The target is uS17, a protein of the small ribosomal subunit, from the Microgenomates group. The binder, an antibody Fv, sits on a site made mostly of strands, where lysines border hydrophobic side chains.

Target sequence: MKRSQSMNKKEKGIVGEVVSTKGTKTVIIEVTRLYRHPLYKKQIRRTGRLAVHNESMELVVGDKIMVVATRPLSRTKHYKVSKKLI

Starting antibody: VH: QVELVQSGAEVKKPGESLKISCKGSGYTFTDDLIGWVRQAPGKGLEWMGIINPKNGSTRYSPSFQGQVTISADKSISTAYLQWSSLKASDTAMYYCARFIISAGEETADYWGQGTLVTVSS VL: DIALTQPASVSGSPGQSITISCTGTSSDVDGFDYVSWYQQHPGKAPKLMIYEVSKRPSGVSNRFSGSKSGNTASLTISGLQAEDEADYYCSSDDDRTDDLVFGGGTKLTVL

Modelled complex:
Amino acid sequence: MKRSQSMNKKEKGIVGEVVSTKGTKTVIIEVTRLYRHPLYKKQIRRTGRLAVHNESMELVVGDKIMVVATRPLSRTKHYKVSKKLI
Amino acid sequence: QVELVQSGAEVKKPGESLKISCKGSGYTFTDDLIGWVRQAPGKGLEWMGIINPKNGSTRYSPSFQGQVTISADKSISTAYLQWSSLKASDTAMYYCARFIISAGEETADYWGQGTLVTVSS
Amino acid sequence: DIALTQPASVSGSPGQSITISCTGTSSDVDGFDYVSWYQQHPGKAPKLMIYEVSKRPSGVSNRFSGSKSGNTASLTISGLQAEDEADYYCSSDDDRTDDLVFGGGTKLTVL
């Protein structure tokens, strides 16, 4: 059904790993990116953490999830959990 | 260097159980996913399922849900694929692979050497 | 449910370029956003050649390139060599289930 594949399926999310579920409706994820250094052609790993809104998904530390941009839910939460990838 | 080493070839009869292994080295085992891929003789690749070794979470292909069990023992950096009762149709090459999630897609960047499982009367 | 359709075989002569296609059957507005390509020589494990449509992992020759237009992804091999003779598989996640799906595979013959 085309409606089930709507705007949410077309939105590109950020993939991260859950590192904390202790907050009320808030999870902390770690986002890791690999870069190829243009001069030396080696891969460089960078990580950062992001607080995201979790309305009701059951998540545990270690889960890989996708998050998408949303209306600001607080001063710091501009992303919400879209789906659990594994 | 990242390496996935699988247990050796198996010759089994229908109805027997089997557990094959995939040991990872050269990386932090719990940072990345392990998936299993079947290749029947002369056929293509079929994704069977994936495990997150950090917490044991699994996701299975519908074709294999309930047919196999994927597990991991992170203390020895090893993932497993297990049948409780083999069928002749389980005859295939079985690969483990390290999966990374890139842009929301699972990508298998390192593969084990394969474990040939032969099930015959 | 997405299916990935590849030609059963393609062939080319040494030094030429060939293209292998991979066509998704899901909705034209969703799914099939990213594609990976794997090379498999007989009796060997697959090897990742392309990920995220067009990115090459370290150690993969720049003779291999990937692209996508609409629901069709393409793997292009330039300067074809005998060692390129292998089976090639595309893969992508099903956008409804996130299950990984492989194409049926393409046998490349170098004449």

Every structure and binding effect here comes from computation rather than measurement. Residues are numbered sequentially along each chain, and each mutant is built on and compared with the running best, initially the starting antibody.

## Mutant 1

Q: Light-chain S58, in CDR-L2, has no steady target contact. What does S58->D do?

A: Predicted affinity is about the same, so the mutation is not kept. The aspartate only grazes target Q43.

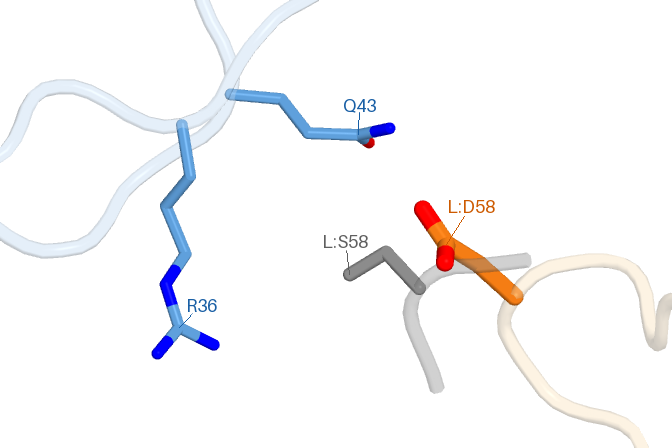
Light-chain S58->D near target R36 and Q43, with the old side chain gray, the new one orange and target residues blue. Here and below, any dashes link polar atoms that lie close in one sampled model; a bond that most other predictions lack is treated as absent in the text.

## Mutant 2

Q: Heavy-chain S102, in CDR-H3, also lacks a steady contact. How does heavy-chain S102->M / light-chain S58->D fare?

A: It is predicted to bind more tightly and becomes the running best. The methionine packs against target L34, while the aspartate meets target K42 and Q43, hydrogen-bonding to the latter's backbone. Light-chain Y51 gains a hydrogen bond to target Q43, and heavy-chain D32 a salt bridge to target R45, though positive heavy-chain R98 also comes near that arginine. Since the aspartate alone did little, the methionine probably helps seat this region.

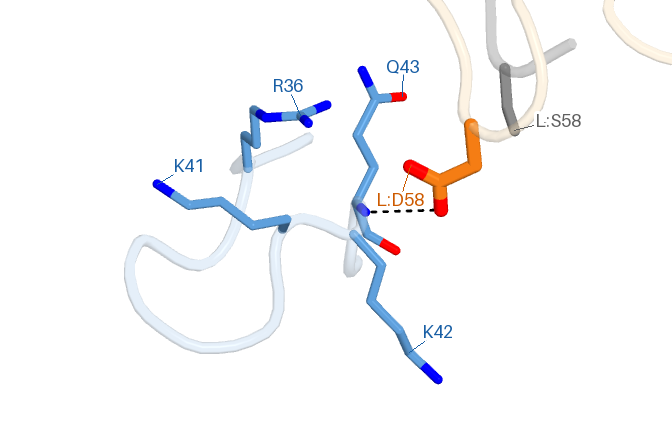
Light-chain S58->D with target R36, K41, K42 and Q43.

## Mutant 3

Q: Heavy-chain R59 (CDR-H2) hydrogen-bonds to the backbone of target L85, and heavy-chain I100 (CDR-H3) brushes target L34 and R45. What follows from R59->Y / I100->Q?

A: Predicted affinity falls sharply, and no reliable complex emerges. Losing the arginine's bond or putting a polar group beside a leucine could be responsible.

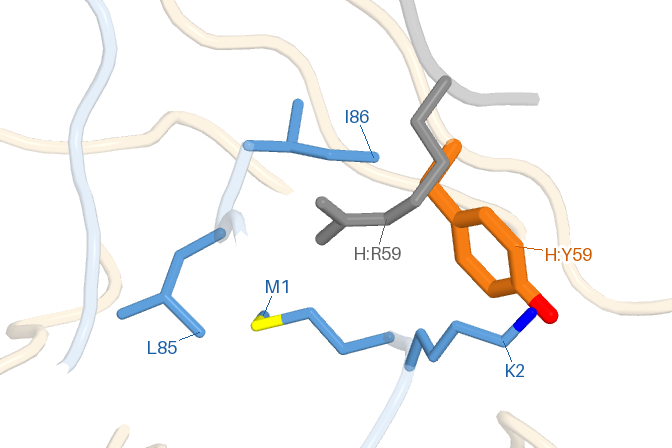
Heavy-chain R59->Y with target M1, K2, L85 and I86.

## Mutant 4

Q: Light-chain Y51, a framework residue, rests against target L34 and Q43 and hydrogen-bonds to the latter. What about Y51->G?

A: This is computed to be unfavorable. Glycine makes no steady contact, and light-chain D58 loses its hold on target Q43, suggesting that the ring supports neighboring contacts too.

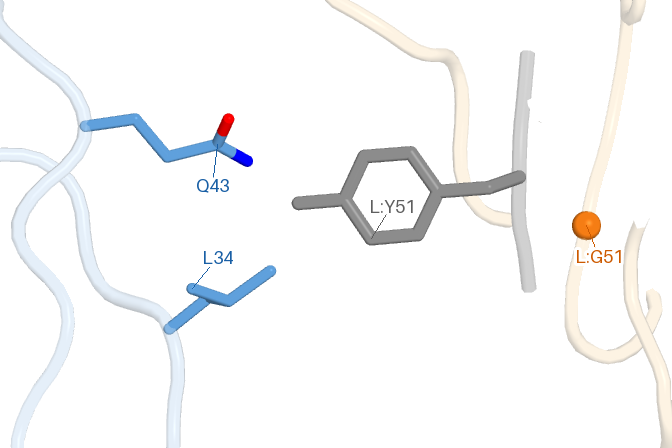
Light-chain Y51->G with target L34 and Q43.

## Mutant 5

Q: Heavy-chain N52, in CDR-H2, hydrogen-bonds to the backbone of target G62 and touches target I86. How does N52->V compare?

A: It comes out far behind in the prediction, with no dependable placement on the target. Valine's side chain cannot make that hydrogen bond, a likely cause.

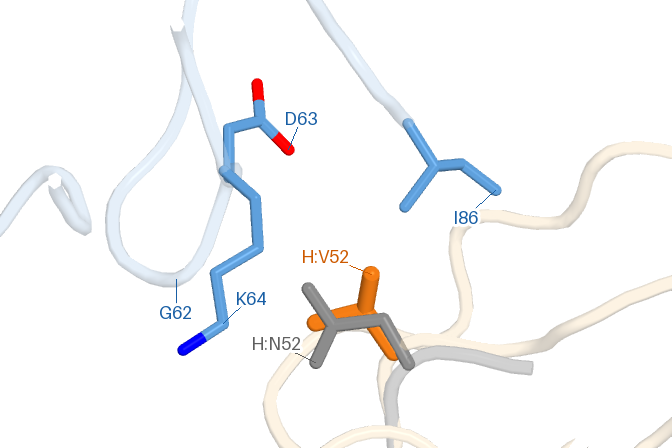
Heavy-chain N52->V with target G62, D63, K64 and I86.

## Mutant 6

Q: Heavy-chain L33 (CDR-H1) packs against target K64 and I86, while light-chain Y34 (CDR-L1) skims target K12. What does L33->E / Y34->Q do?

A: The pair is predicted to weaken binding greatly, leaving the complex uncertain. A charge may suit the leucine's hydrophobic niche poorly, though the tyrosine's loss could also matter.

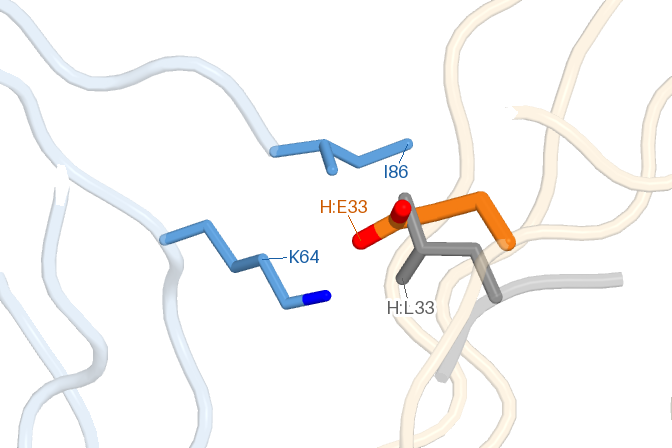
Heavy-chain L33->E with target K64 and I86.

## Mutant 7

Q: Heavy-chain L33 lies against target K64 and I86, and light-chain D58 against target K42 and Q43. What happens with L33->D / D58->N?

A: Predicted affinity falls steeply, and the antibody cannot be placed with confidence. Both acidic replacements for the leucine hint that its packing matters, but neither is tested alone.

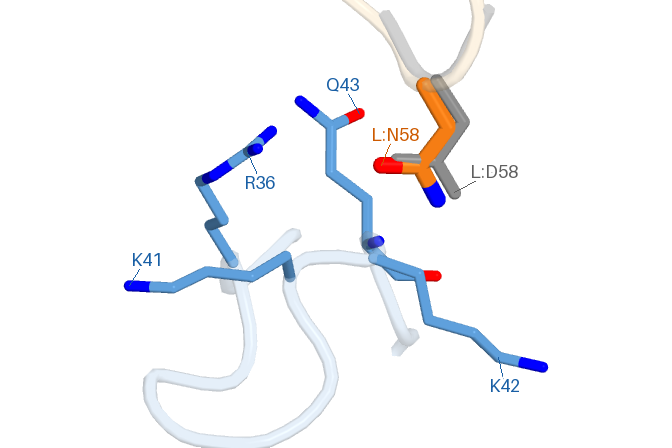
Light-chain D58->N, overlaid on the earlier design's pose, with target R36, K41, K42 and Q43.

## Mutant 8

Q: Light-chain L100, in CDR-L3, makes no lasting target contact. Does L100->T matter?

A: The prediction is essentially level, and the running best stands. Threonine stays clear of the target too. Heavy-chain I101 gains packing against target K64, while some light-chain contacts with target K42 and Q43 lapse.

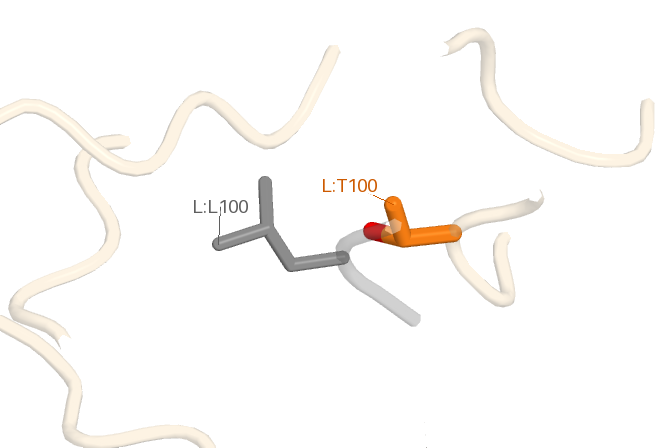
Light-chain L100->T, with no target residue close enough to draw.

## Mutant 9

Q: Heavy-chain N52 bonds to the backbone of target G62, and light-chain Y34 lightly touches target K12. How does N52->D / Y34->F fare?

A: It is computed to be strongly unfavorable and yields no trustworthy complex. Aspartate, like valine, lacks asparagine's hydrogen-bond donor, which could explain both results, although the phenylalanine may contribute.

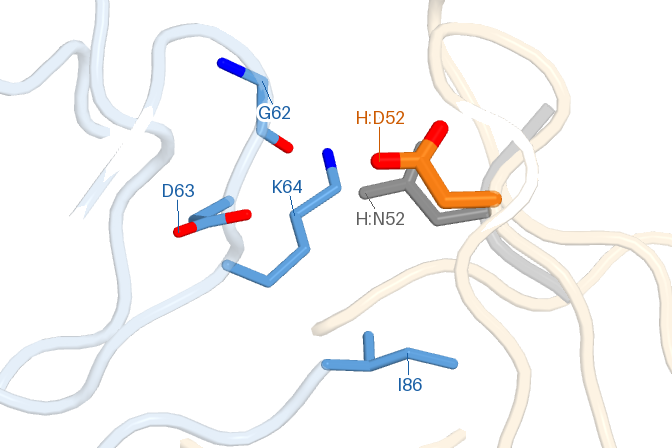
Heavy-chain N52->D, overlaid on the earlier design's pose, with target G62, D63, K64 and I86.

## Mutant 10

Q: Heavy-chain K54, in CDR-H2, forms a salt bridge with target E17 and touches target G62. What does K54->Y do?

A: The mutant is predicted to bind more weakly. Tyrosine lies against target V61 and G62, apparently a poor trade for the charge pair. Light-chain Y51 also loses its packing against target Q43.

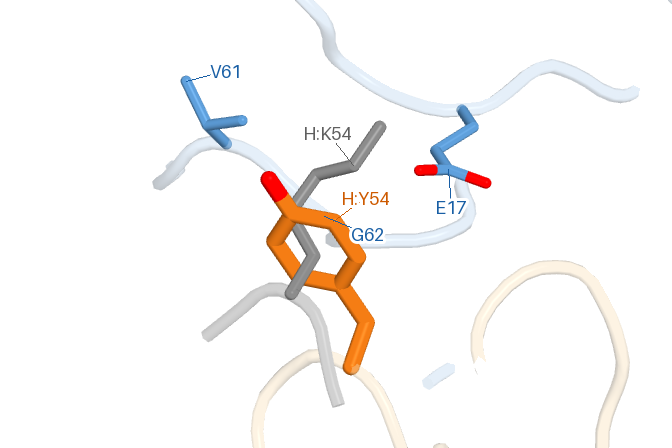
Heavy-chain K54->Y with target E17, V61 and G62.

## Mutant 11

Q: Light-chain G31, in CDR-L1, grazes target K10. What about G31->D?

A: Predicted affinity hardly moves, so glycine stays. The aspartate brushes target K9 and K10 without forming a salt bridge.

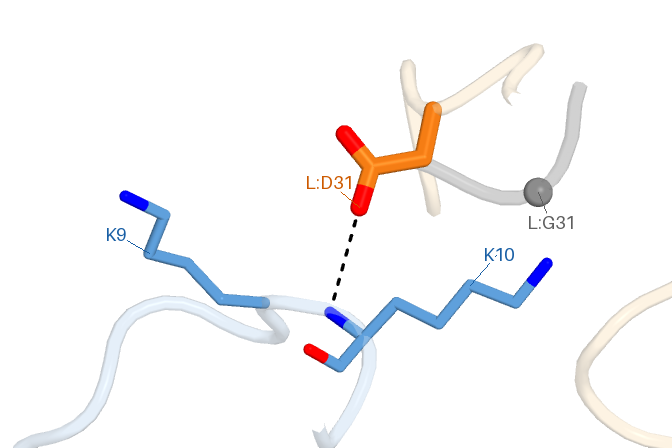
Light-chain G31->D with target K9 and K10.

## Mutant 12

Q: Light-chain D33, in CDR-L1, has a salt bridge to target K10. What follows from D33->S?

A: Predicted affinity rises, making this the running best. Serine only skims that lysine, while heavy-chain N52 gains a hydrogen bond to the backbone of target I86. The local contacts do not explain the gain.

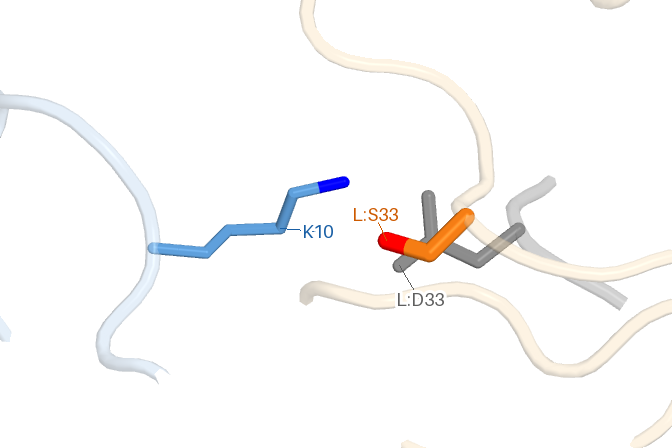
Light-chain D33->S with target K10.

## Mutant 13

Q: Heavy-chain I100 now makes only glancing contact with target R45. How does I100->M compare?

A: It comes out ahead in the prediction and is carried forward. Methionine lightly touches target L34 and R45. Its flexible, unbranched chain may fit better, though the contacts change little.

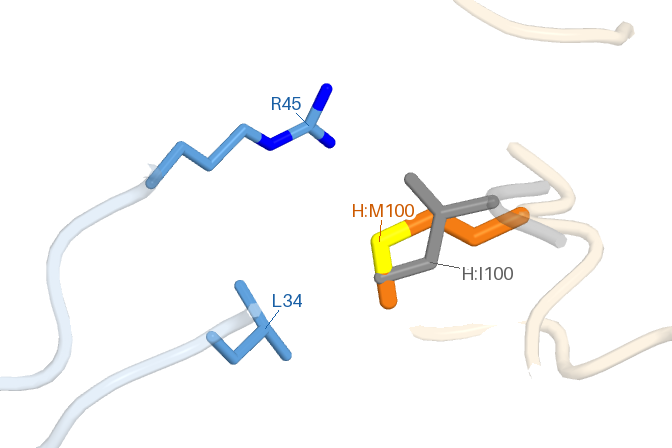
Heavy-chain I100->M with target L34 and R45.

## Mutant 14

Q: Light-chain D95, in CDR-L3, rests against target K10. What does D95->G do?

A: It is computed to be roughly neutral and is not kept. Glycine scarcely reaches the lysine, so that packing seems dispensable.

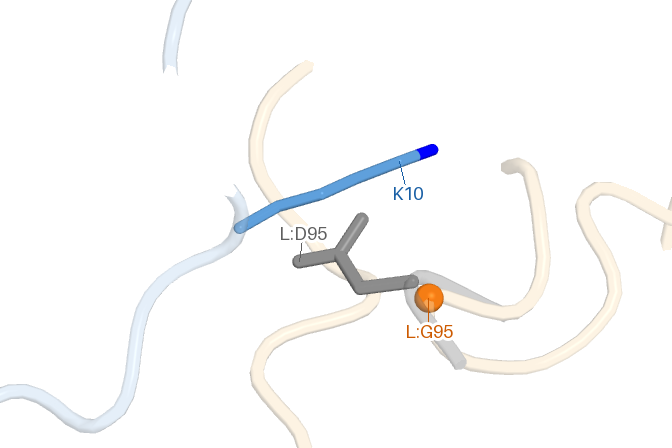
Light-chain D95->G with target K10.

## Mutant 15

Q: Heavy-chain G104 (CDR-H3) brushes target V15 and M66. Light-chain D58 now pairs with target R36, besides contacting target K42 and Q43. What happens with G104->K / D58->R?

A: This mutant is predicted to bind far more weakly. The antibody shifts, the new lysine merely grazing target K10 and the new arginine target K41, K42 and Q43. Light-chain R56 ends up near target R36. Charge repulsion is plausible, as is crowding where the glycine was.

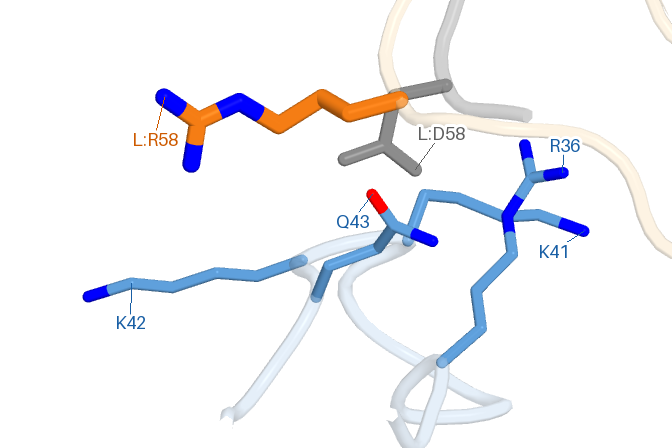
Light-chain D58->R with target R36, K41, K42 and Q43.

## Mutant 16

Q: Light-chain R56 (CDR-L2) hydrogen-bonds through its backbone to target R36, while light-chain D93 (CDR-L3) has no steady contact. How does R56->L / D93->N fare?

A: The pair is predicted to strengthen binding and joins the running best. Leucine keeps the backbone bond, asparagine stays off the target, and heavy-chain M100 settles against target R45. Removing a positive charge near target R36 may help, but neither mutation is isolated.

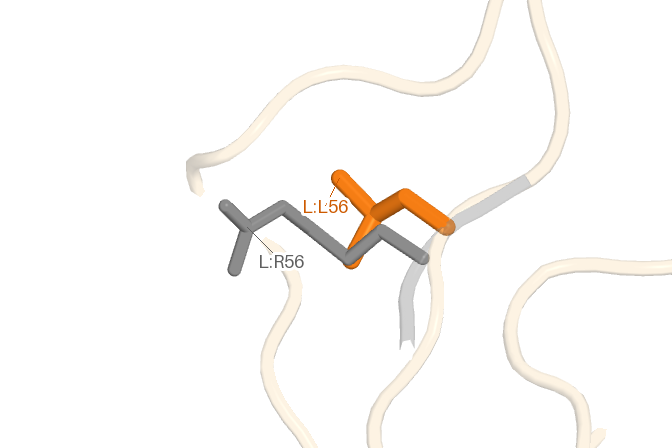
Light-chain R56->L, with no target residue close enough to draw.

## Mutant 17

Q: Light-chain P57, in CDR-L2, skims target R36 and Q43. What about P57->N?

A: Predicted affinity holds about steady, and proline remains. Asparagine makes the same faint contacts.

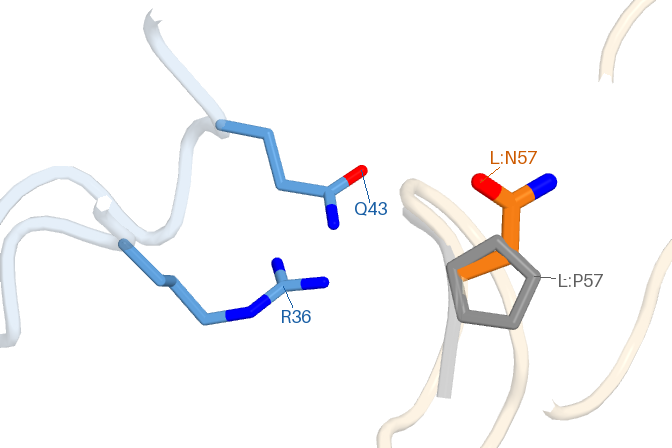
Light-chain P57->N with target R36 and Q43.

## Mutant 18

Q: Light-chain D98, in CDR-L3, forms a salt bridge with target K83. What does D98->A do?

A: It comes out behind in the prediction. Alanine just brushes target L85, and hydrogen bonds vanish from heavy-chain N52 and N55 to target I86 and from light-chain S33 to target K12. A new salt bridge between light-chain D95 and target K10 apparently cannot offset these losses and the missing charge pair.

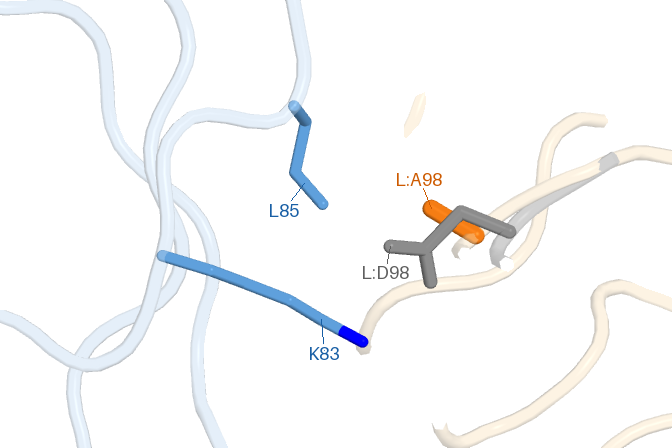
Light-chain D98->A with target K83 and L85.

## The overall best

Mutant 16 is the overall best, predicted to bind far more tightly than the start. It carries heavy-chain I100->M / S102->M and light-chain D33->S / R56->L / S58->D / D93->N.

Final antibody: VH: QVELVQSGAEVKKPGESLKISCKGSGYTFTDDLIGWVRQAPGKGLEWMGIINPKNGSTRYSPSFQGQVTISADKSISTAYLQWSSLKASDTAMYYCARFMIMAGEETADYWGQGTLVTVSS VL: DIALTQPASVSGSPGQSITISCTGTSSDVDGFSYVSWYQQHPGKAPKLMIYEVSKLPDGVSNRFSGSKSGNTASLTISGLQAEDEADYYCSSNDDRTDDLVFGGGTKLTVL

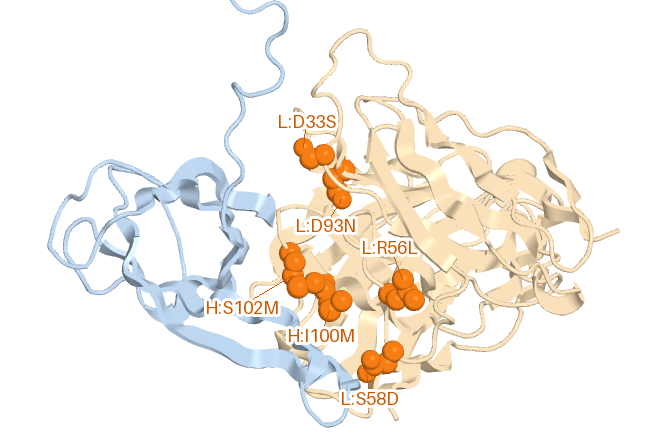
The whole final complex, with the target pale blue, the binder pale orange and side chains that differ from the start as orange spheres.

## What this target wants

Around target G62, K64, L85 and I86, the predictions favor preserving the heavy chain's original contacts. The clearest needs are a hydrogen-bond donor at heavy-chain N52 and a positive charge at heavy-chain K54, facing target E17. Hydrophobic heavy-chain L33 and hydrogen-bonding heavy-chain R59 also look important, on evidence from double mutants only.

Around target L34, R36, Q43 and R45, the predictions favor methionines at heavy-chain 100 and 102, tyrosine at light-chain 51 and aspartate at light-chain 58, whose gain appears only together with heavy-chain M102.

Acidic side chains help selectively in the models: light-chain D98 is worth keeping opposite target K83, whereas acids near target K10 bring no clear benefit, and serine is preferred at light-chain 33. The predictions argue against losing the heavy-chain N52 amide or the light-chain Y51 ring and, less certainly, against acids at heavy-chain 33 or added positive charge facing the target's basic patches.